Designing an antibody Fv against Cas2

The target is Cas2, a CRISPR-associated endoribonuclease from Chloroflexota. Its site consists of two arginine-rich helical stretches, a loop bearing a tryptophan, a glycine and a methionine, and several nearby acidic residues.

Target sequence: MPYVVVAYDIPDDGRRLRVARALWGMIDRVQKSVFEGELEDPHLERLEERIRRLVRAGEDQVRIYLLCAACRRRIRSIGRSIPMEDPEVWIV

Starting Fv: VH: QVQLVQSGAEVKKPGASVKVSCKAFGYTSTSRLIHWVRQAPGQGLEWVGWIDLHNGNTNYAQKFQGRVTMTRDTSISTAYMELSRLRSDDTAVYYCARQGVATLSLDIWGQGTMVTVSS VL: DIQMTQSPSSVSASVGDRVTIACRASESGNIEVNWYQQRPGKAPQLLIYANDELESGVPSRFSGSGSGTDFTLTINSLQPEDFATYYCQQVYNQRLTFGGGTKLEIK

This is the structural model for those sequences.
Amino acid sequence: MPYVVVAYDIPDDGRRLRVARALWGMIDRVQKSVFEGELEDPHLERLEERIRRLVRAGEDQVRIYLLCAACRRRIRSIGRSIPMEDPEVWIV
Amino acid sequence: QVQLVQSGAEVKKPGASVKVSCKAFGYTSTSRLIHWVRQAPGQGLEWVGWIDLHNGNTNYAQKFQGRVTMTRDTSISTAYMELSRLRSDDTAVYYCARQGVATLSLDIWGQGTMVTVSS
Amino acid sequence: DIQMTQSPSSVSASVGDRVTIACRASESGNIEVNWYQQRPGKAPQLLIYANDELESGVPSRFSGSGSGTDFTLTINSLQPEDFATYYCQQVYNQRLTFGGGTKLEIK
């Protein structure tokens, strides 16, 4: 099962909230604008389709990194990982 | 393709507890969240809470805090909802429902479990 | 929590009619609304998600619209199977809230 990291930089509060909502309940929020977790290919495809409809190409950036098992085991964390709350509360 | 099948009807006395099960059949590596929603006879839908089948985290409606406990057994793809200190106004059909992929909607519902609380 | 006020509570209509059901949120905040159909004695079924997205297998005579605090479900050219109760639903702070429902009855 693929391990994905989704990071976004979206200036508009509304669009940013909608992207966070699409990710919430699928993979874990690990930073304000970074989600990661295991996500099988059909769900990743649907998530990508949804995100493409939510973002504005000239203003927004979303990056999706697919990690192999070896690379996943080499992830290093500094500081605390904060469990994320309801997407409606977070304006990033 | 995914189906949620719930345990059978329950009749309870006030003050007792009830535990309802919700077993997932079919494709099981889908959404992580199972929601519980109840409907009293002739009334609307009322959200009880959700459980994350991946990590066991829960979120309960304020009305049910302290009375509801949601658990899961991932080895048999089953979620549970237990409601304690039952009152007559807890009489309702209790549904489990799956949160959809990349949405905040409930796309698959169980058939419902009637819980009757009477003296 | 955000309250969802649904109106009307019931409506009578004939096959072929156009019906509009409204749902209002108590607070603004970039709300997303989902719509469900519940036939008597059955579990609810998802019709519309994210305000206006049609769930797979749902007939195109159903449509959703709205933004801010005001949301609608429209049924064009009612069919006999459309007589049911309809609920709106939103998510706020990881919690769900349903509207009170609208019972659509045959005239």
């Amino acid at each position: 099962m693929p391990y994905v990291v989704v990071a976004y930089d979206i200036p508009d509060d509304g669009r940013r909230l909608r992207v966070a909502r699409a990710l919430w309940g699928m993979i874990d929020r690990v930073q304000k604008s970074v989600f990661e977790g295991e996500l099988e290919d059909p769900h990743l495809e649907r998530l990508e389709e949804r995100i493409r409809r939510l973002v504005r190409a000239g203003e927004d950036q979303v990056r999706i990194y697919l990690l192999c098992a070896a690379c996943r085991r080499r992830i290093r964390s500094i500081g605390r990982s904060i469990p994320m709350e309801d997407p409606e509360v977070w304006i990033v | 393709q995914v189906q949620l099948v719930q345990s059978g009807a329950e009749v309870k006395k006030p003050g007792a507890s009830v535990k309802v099960s919700c077993k997932a059949f079919g494709y099981t590596s889908t959404s992580r969240l199972i929601h519980w929603v109840r409907q009293a006879p002739g009334q609307g839908l009322e959200w009880v809470g959700w459980i994350d089948l991946h990590n066991g985290n829960t979120n309960y409606a304020q009305k049910f805090q302290g009375r509801v406990t949601m658990t899961r057994d991932t080895s048999i793809s089953t979620a549970y909802m237990e409601l304690s200190r039952l009152r007559s106004d807890d009489t309702a059909v209790y549904y489990c429902a799956r949160q959809g992929v990349a949405t905040l909607s409930l796309d698959i519902w169980g058939q419902g479990t009637m819980v009757t609380v009477s003296s | 929590d955000i309250q969802m006020t649904q109106s009307p509570s019931s409506v009578s209509a004939s096959v072929g009619d156009r019906v509009t059901i409204a749902c209002r949120a108590s607070e603004s905040g970039n709300i997303e609304v989902n719509w469900y159909q519940q036939r008597p004695g059955k579990a609810p079924q998802l019709l519309i998600y994210a305000n206006d997205e049609l769930e797979s297998g749902v007939p195109s005579r159903f449509s959703g619209s709205g933004s801010g605090t005001d949301f609608t479900l429209t049924i064009n050219s009612l069919q006999p199977e459309d007589f049911a109760t309809y609920y709106c639903q939103q998510v706020y702070n990881q919690r769900l809230t349903f509207g009170g429902g609208t019972k659509l009855e045959i005239k």

Residues are numbered sequentially along each chain, not by an antibody scheme, and binder residues are marked heavy or light. All structures and binding outcomes here are computed, not measured. Each round alters the template, meaning the best design so far, and is compared with it.

1. Problem: Heavy Val101 rests against target Met26, His43 and Arg46. Light Asn93 touches target Asp86 and makes a backbone hydrogen bond with Glu88, while light Gln94 lies against target Trp24. In which direction do heavy V101L, light N93R and light Q94E together shift affinity? Solution: Downward; predicted affinity drops sharply, and the template stays. The variant cannot be placed reliably on the target, so no contacts are available to show which change is responsible.

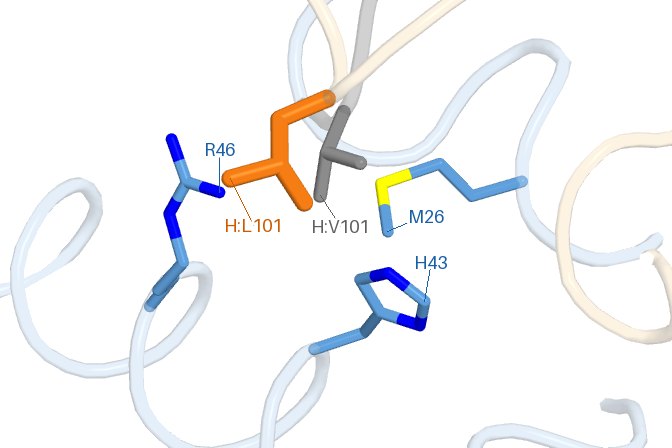
Heavy V101L beside target Met26, His43 and Arg46, with the old side chain gray, the new one orange and target residues blue, as in all close-ups. In every panel, a dashed line is a polar contact in that particular model; some don't hold up in repeat predictions, and the text doesn't count them.

2. Problem: Light Val91, in CDR-L3, has no lasting contact with the target. What would you expect light V91R to do to binding, if anything? Solution: Weaken it, by the prediction, so valine stays. No dependable binding geometry emerges. A long, positive side chain may be hard to accommodate facing a site already rich in arginine.

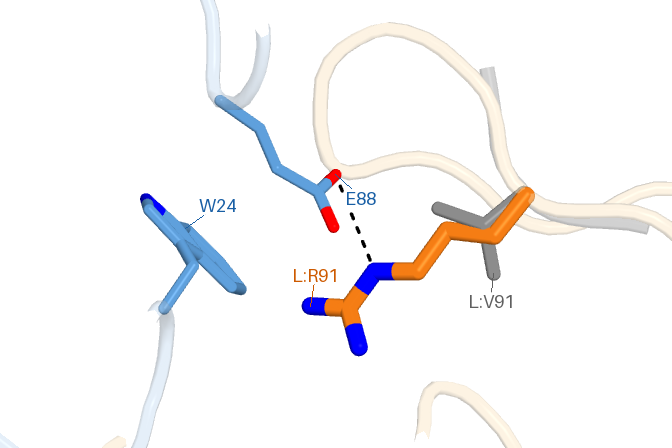
Light V91R with target Trp24 and Glu88.

3. Problem: Heavy Leu104, in CDR-H3, sits against target Arg21 and Trp24. Is heavy L104A predicted to improve on the template? Solution: Yes, and the change is carried forward. Alanine keeps the Trp24 contact and gives up the one with Arg21. A small side chain may leave these two bulky target residues more room to settle against the binder.

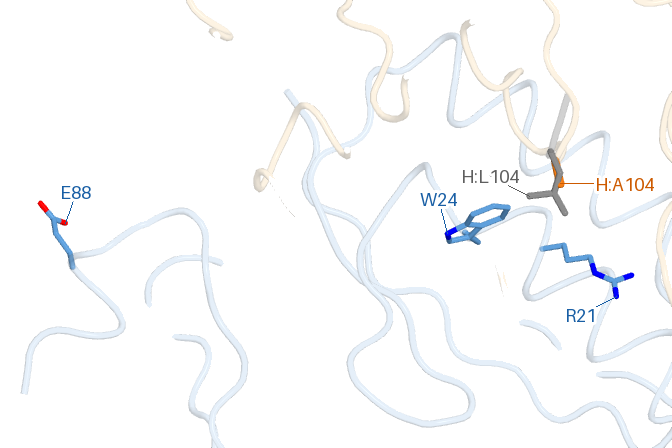
Heavy L104A with target Arg21, Trp24 and Glu88.

4. Problem: Heavy Arg32 touches target Met26 and forms a salt bridge with Asp28. Heavy Ala102 nestles against target Leu47 and Arg50, and light Tyr49, in the framework, grazes target Arg53. Say we introduce heavy R32L, heavy A102Q and light Y49E. Gain, loss, or no real change? Solution: A large predicted loss, and none is kept. The complex is too uncertain to read. Leucine cannot form the salt bridge, and glutamine may crowd the space that alanine fills, but the three effects cannot be separated.

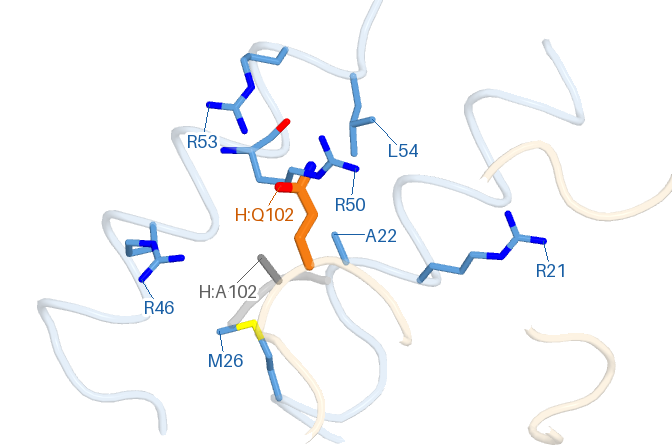
Heavy A102Q, laid onto the earlier design's pose, with target residues including Met26, Arg46 and Arg50.

5. Problem: Heavy Leu33, in CDR-H1, contacts target Trp24 and Gly25. A colleague thinks heavy L33I binds more poorly than the template. Do you agree? Solution: No, it is predicted to bind more strongly and becomes the template. Isoleucine touches Gly25 but here loses Trp24, so the contacts do not explain the gain. Branching nearer the backbone may help to steady the binder's loop.

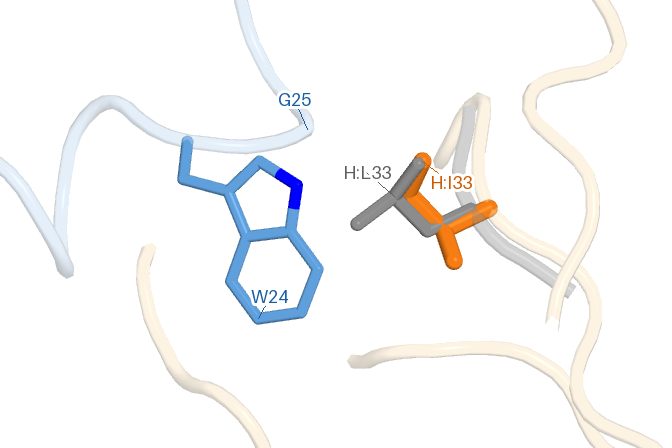
Heavy L33I with target Trp24 and Gly25.

6. Problem: Heavy Val101, in CDR-H3, still lies against target Met26, His43 and Arg46. Is heavy V101G neutral for binding? Solution: No, it is predicted to be detrimental, and valine stays. Glycine holds none of those contacts, and neighbouring heavy Ala102 loses target Leu47, although heavy Ile33 picks up target Trp24. Removing the side chain probably leaves a gap and loosens the loop.

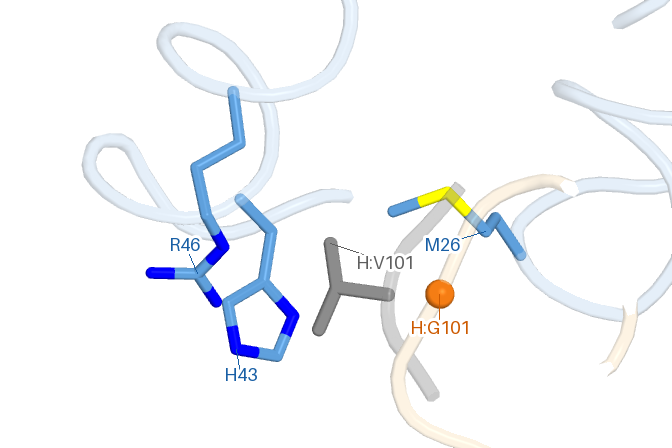
Heavy V101G with target Met26, His43 and Arg46.

7. Problem: Heavy Thr30 leans on target His43, while light Asn51, in CDR-L2, has no regular target partner. In which direction do heavy T30S and light N51D shift affinity? Solution: Upward; predicted affinity rises, and both join the template. Heavy Ser30 stays against His43 and adds a hydrogen bond to it. Light Asp51 forms a salt bridge with target Arg18, which also gains a hydrogen bond to the backbone of light Ile31. The new charge pair is a plausible cause, though this round alone cannot divide the credit.

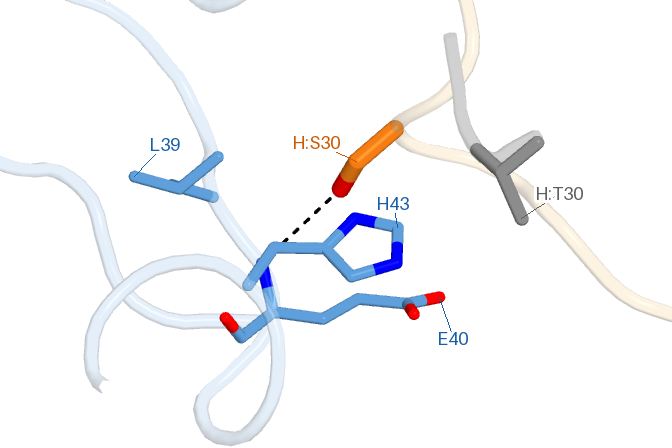
Heavy T30S with target Leu39, Glu40 and His43.

8. Problem: Heavy Arg32 lies along target Gly25 and Met26, hydrogen-bonds to the Met26 backbone and pairs with Asp28. What would you expect heavy R32T to do to binding? Solution: The prediction is a severe weakening, so arginine stays. The binder shifts on the target, with heavy Thr32 hydrogen-bonding to the Gly25 backbone and heavy Ile33 reaching target Trp24. These contacts apparently cannot replace the reach and positive charge that let arginine engage Asp28.

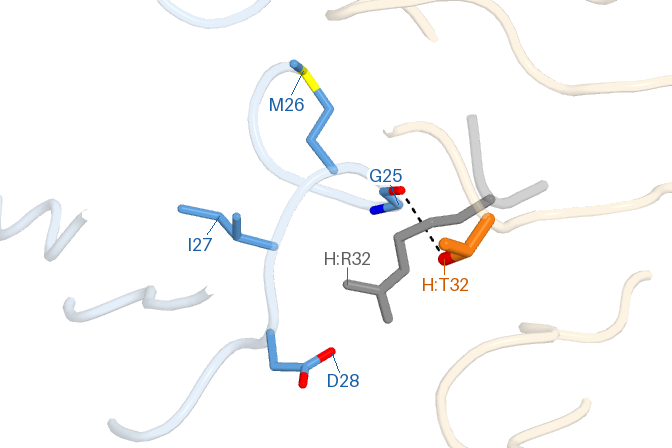
Heavy R32T with target Gly25, Met26, Ile27 and Asp28.

9. Problem: Light Asn30, in CDR-L1, touches target Gly14 and Leu17, and its backbone hydrogen-bonds to target Arg21. Is light N30E predicted to be an improvement? Solution: No, it is roughly equal, and asparagine stays. Glutamate preserves those contacts and adds a salt bridge with target Arg18. Since light Asp51 already pairs with that arginine, another acid may add little.

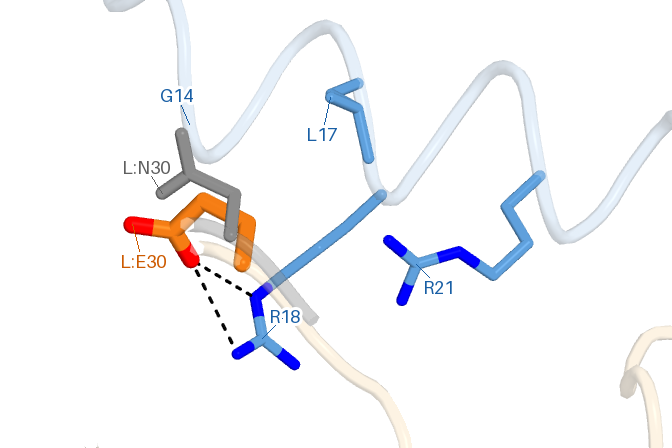
Light N30E with target Gly14, Leu17, Arg18 and Arg21.

10. Problem: Heavy Ile34 makes no consistent target contact, heavy Val101 meets target Met26, His43 and Arg46, and light Gln94 meets target Trp24. Say we introduce heavy I34A, heavy V101L and light Q94E. Gain, loss, or no real change? Solution: A predicted gain, and all three are carried forward. Heavy Leu101 and light Glu94 keep the same partners, and heavy Ala34 still has none. Elsewhere, heavy Ser31 gains target Gly25, heavy Ile33 gains target Trp24, and light Tyr49 hydrogen-bonds to target Arg46, while heavy Ser30 eases off His43. This suggests a resettling of the interface that cannot be assigned to one change. Two of these changes also appear in round 1, which casts suspicion on light N93R there, although the rest of the binder differs too.

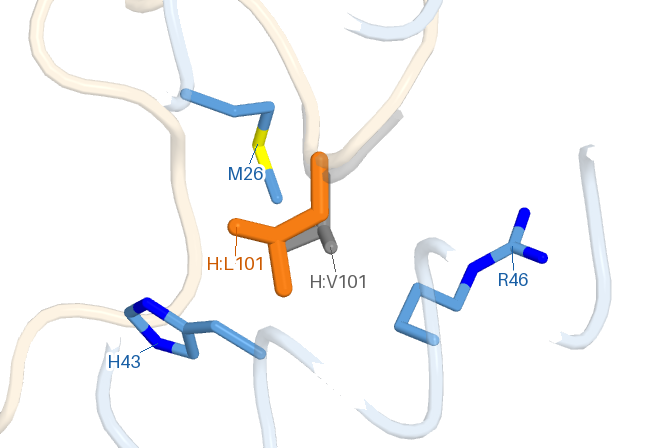
Heavy V101L with target Met26, His43 and Arg46.

11. Problem: Light Leu96, in CDR-L3, only brushes target Trp24. A colleague thinks light L96N binds more poorly than the template. Do you agree? Solution: Yes, predicted binding is weaker, and leucine stays. Asparagine makes no stable target contact, heavy Ala104 loses Trp24, and light Val91 loses a contact it now has with target Arg21. The hydrophobic leucine probably supports its neighbours in a way that a polar residue cannot.

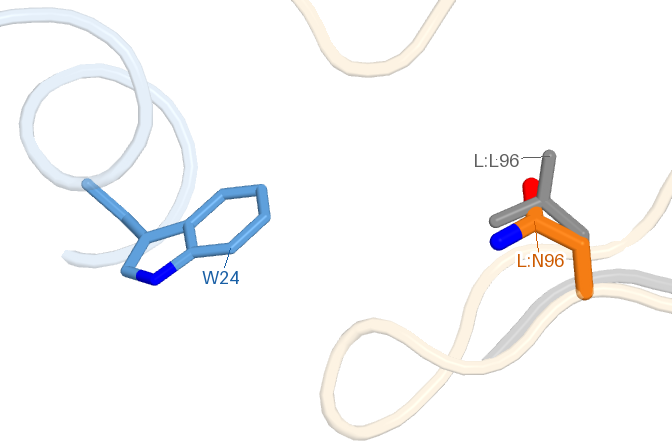
Light L96N with target Trp24.

12. Problem: Heavy Thr28 skims target His43. Light Glu32 forms salt bridges with target Arg18 and Arg21 and lies against the latter. Is the combination of heavy T28M and light E32Y neutral? Solution: No, it is predicted to be highly detrimental, and the template stands. No trustworthy complex emerges. Trading a well-paired acid for a bulky neutral ring is the likelier cause, but neither change is tested alone.

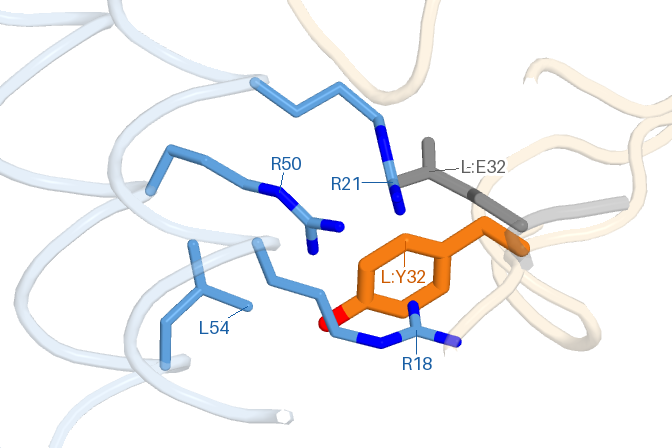
Light E32Y, laid onto the earlier design's pose, with target Arg18, Arg21, Arg50 and Leu54.

13. Problem: Heavy Ile33 touches target Trp24 and Gly25, light Asp51 pairs with target Arg18, and light Glu94 touches target Trp24. In which direction do heavy I33L, light D51N and light E94Q, all returns to starting residues, shift affinity? Solution: Downward; predicted affinity falls steeply, and the template stays. Heavy Leu33 and light Gln94 retain the same partners, but light Asn51 loses the salt bridge and light Ile31 its backbone bond to Arg18. Heavy Ala104 and light Val91 both lose target Arg21, with the valine gaining Trp24. A looser hold on the two arginines may explain the fall, though any of the three changes could contribute.

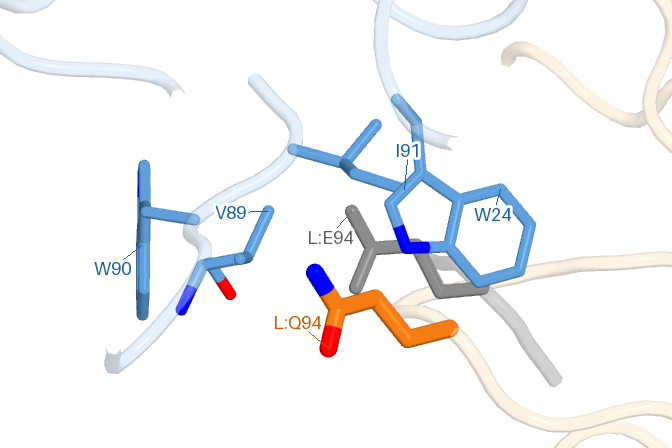
Light E94Q with target Trp24, Val89, Trp90 and Ile91.

14. Problem: Heavy Ser30 now makes only glancing contact with target His43. What would you expect heavy S30T to do to binding? Solution: Probably nothing; predicted binding is about the same, and serine stays. Threonine touches His43 just as lightly. This points to light N51D as the useful change in round 7, with the caution that the template has since changed.

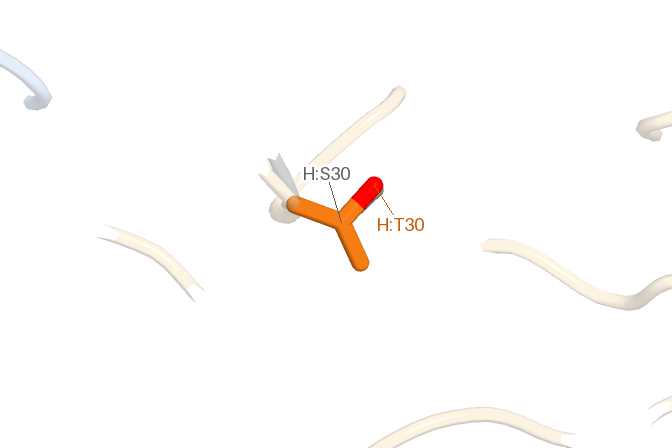
Heavy S30T, with no target residue near enough to be drawn.

15. Problem: Heavy Arg32 now lies against target Gly25 and Ile27, shares a backbone hydrogen bond with Gly25 and pairs with Asp28. Heavy Leu101 covers target Met26, His43 and Arg46. Is heavy R32K with heavy L101Q predicted to be an improvement? Solution: No, it is a large step backward, and neither is kept. The binder finds no convincing placement. Lysine keeps the charge but lacks arginine's flat, hydrogen-bonding tip, and glutamine puts a polar group where hydrophobic ones have served. Either or both may be responsible.

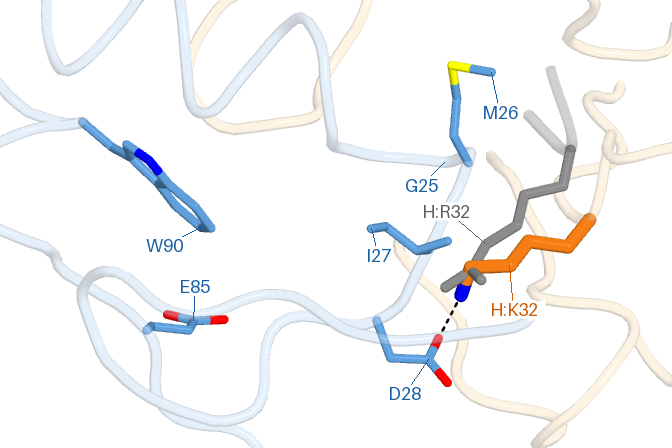
Heavy R32K with target residues including Gly25, Met26, Ile27 and Asp28.

16. Problem: Heavy Ser31 rests on target Gly25. Say we introduce heavy S31V. Gain, loss, or no real change? Solution: No real change in predicted binding, and serine stays. Valine has no persistent target contact. Heavy Ser29 gains a hydrogen bond to target Glu40, and heavy Arg32 trades its bond to the Gly25 backbone for one to the backbone of target Met26. Heavy Ile33 loses target Trp24, and heavy Leu101 loses target Arg46. The gains and losses appear to cancel.

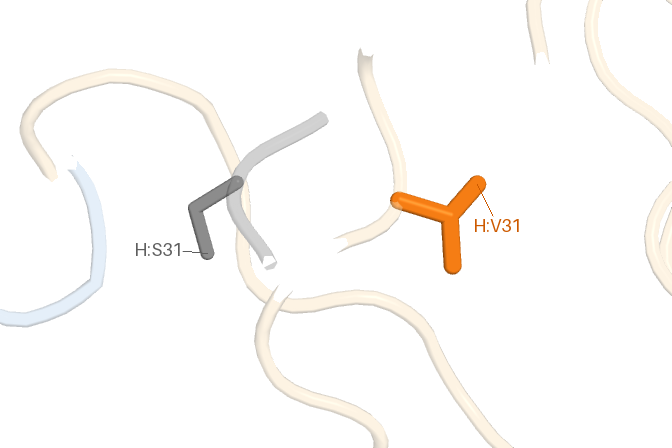
Heavy S31V, with the old binder laid onto the new pose and no target residue near enough to be drawn.

The best design overall comes from round 10 and is predicted to bind far better than the start, with a confidently modelled interface. It carries heavy T30S, L33I, I34A, V101L and L104A, and light N51D and Q94E.

Final Fv: VH: QVQLVQSGAEVKKPGASVKVSCKAFGYTSSSRIAHWVRQAPGQGLEWVGWIDLHNGNTNYAQKFQGRVTMTRDTSISTAYMELSRLRSDDTAVYYCARQGLATASLDIWGQGTMVTVSS VL: DIQMTQSPSSVSASVGDRVTIACRASESGNIEVNWYQQRPGKAPQLLIYADDELESGVPSRFSGSGSGTDFTLTINSLQPEDFATYYCQQVYNERLTFGGGTKLEIK

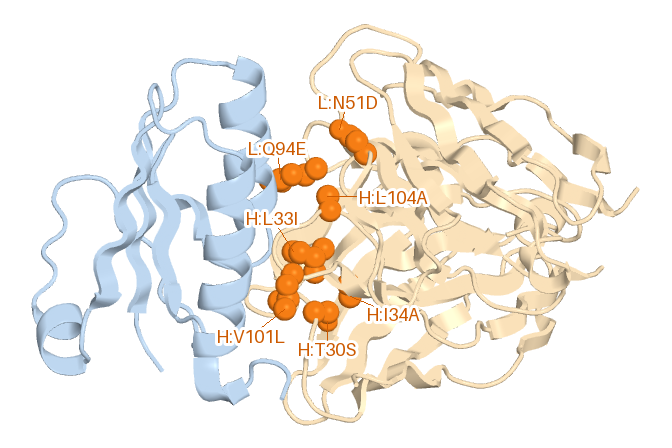
The whole final complex, with the target pale blue, the binder pale orange and the side chains that differ from the start as orange spheres.

On the light chain, the predictions favor acids facing the target's helical arginines: light Glu32 for Arg18 and Arg21, and light Asp51 for Arg18. Light Glu53 also pairs with target Arg53, though it is never varied. A further acid at light 30 brings no clear benefit. Light 96 favors leucine over asparagine, apparently as support for the residues around target Trp24.

On the heavy chain, they favor arginine at 32 to reach target Asp28, isoleucine at 33 over target Trp24 and Gly25, and a small alanine at 104 beside target Arg21 and Trp24. Heavy 101 suits a hydrophobic valine or leucine against target Met26, His43 and Arg46, with heavy Ala102 next to target Leu47 and Arg50. Heavy 30 and 31 tolerate the alternatives tried.

The predictions argue against threonine at heavy 32, glycine at heavy 101, asparagine at light 96 and arginine at light 91. With less certainty, because the changes come in groups, they also discourage arginine at light 93, lysine or leucine at heavy 32, glutamine at heavy 101 or 102, and loss of the acids at light 32 and 51.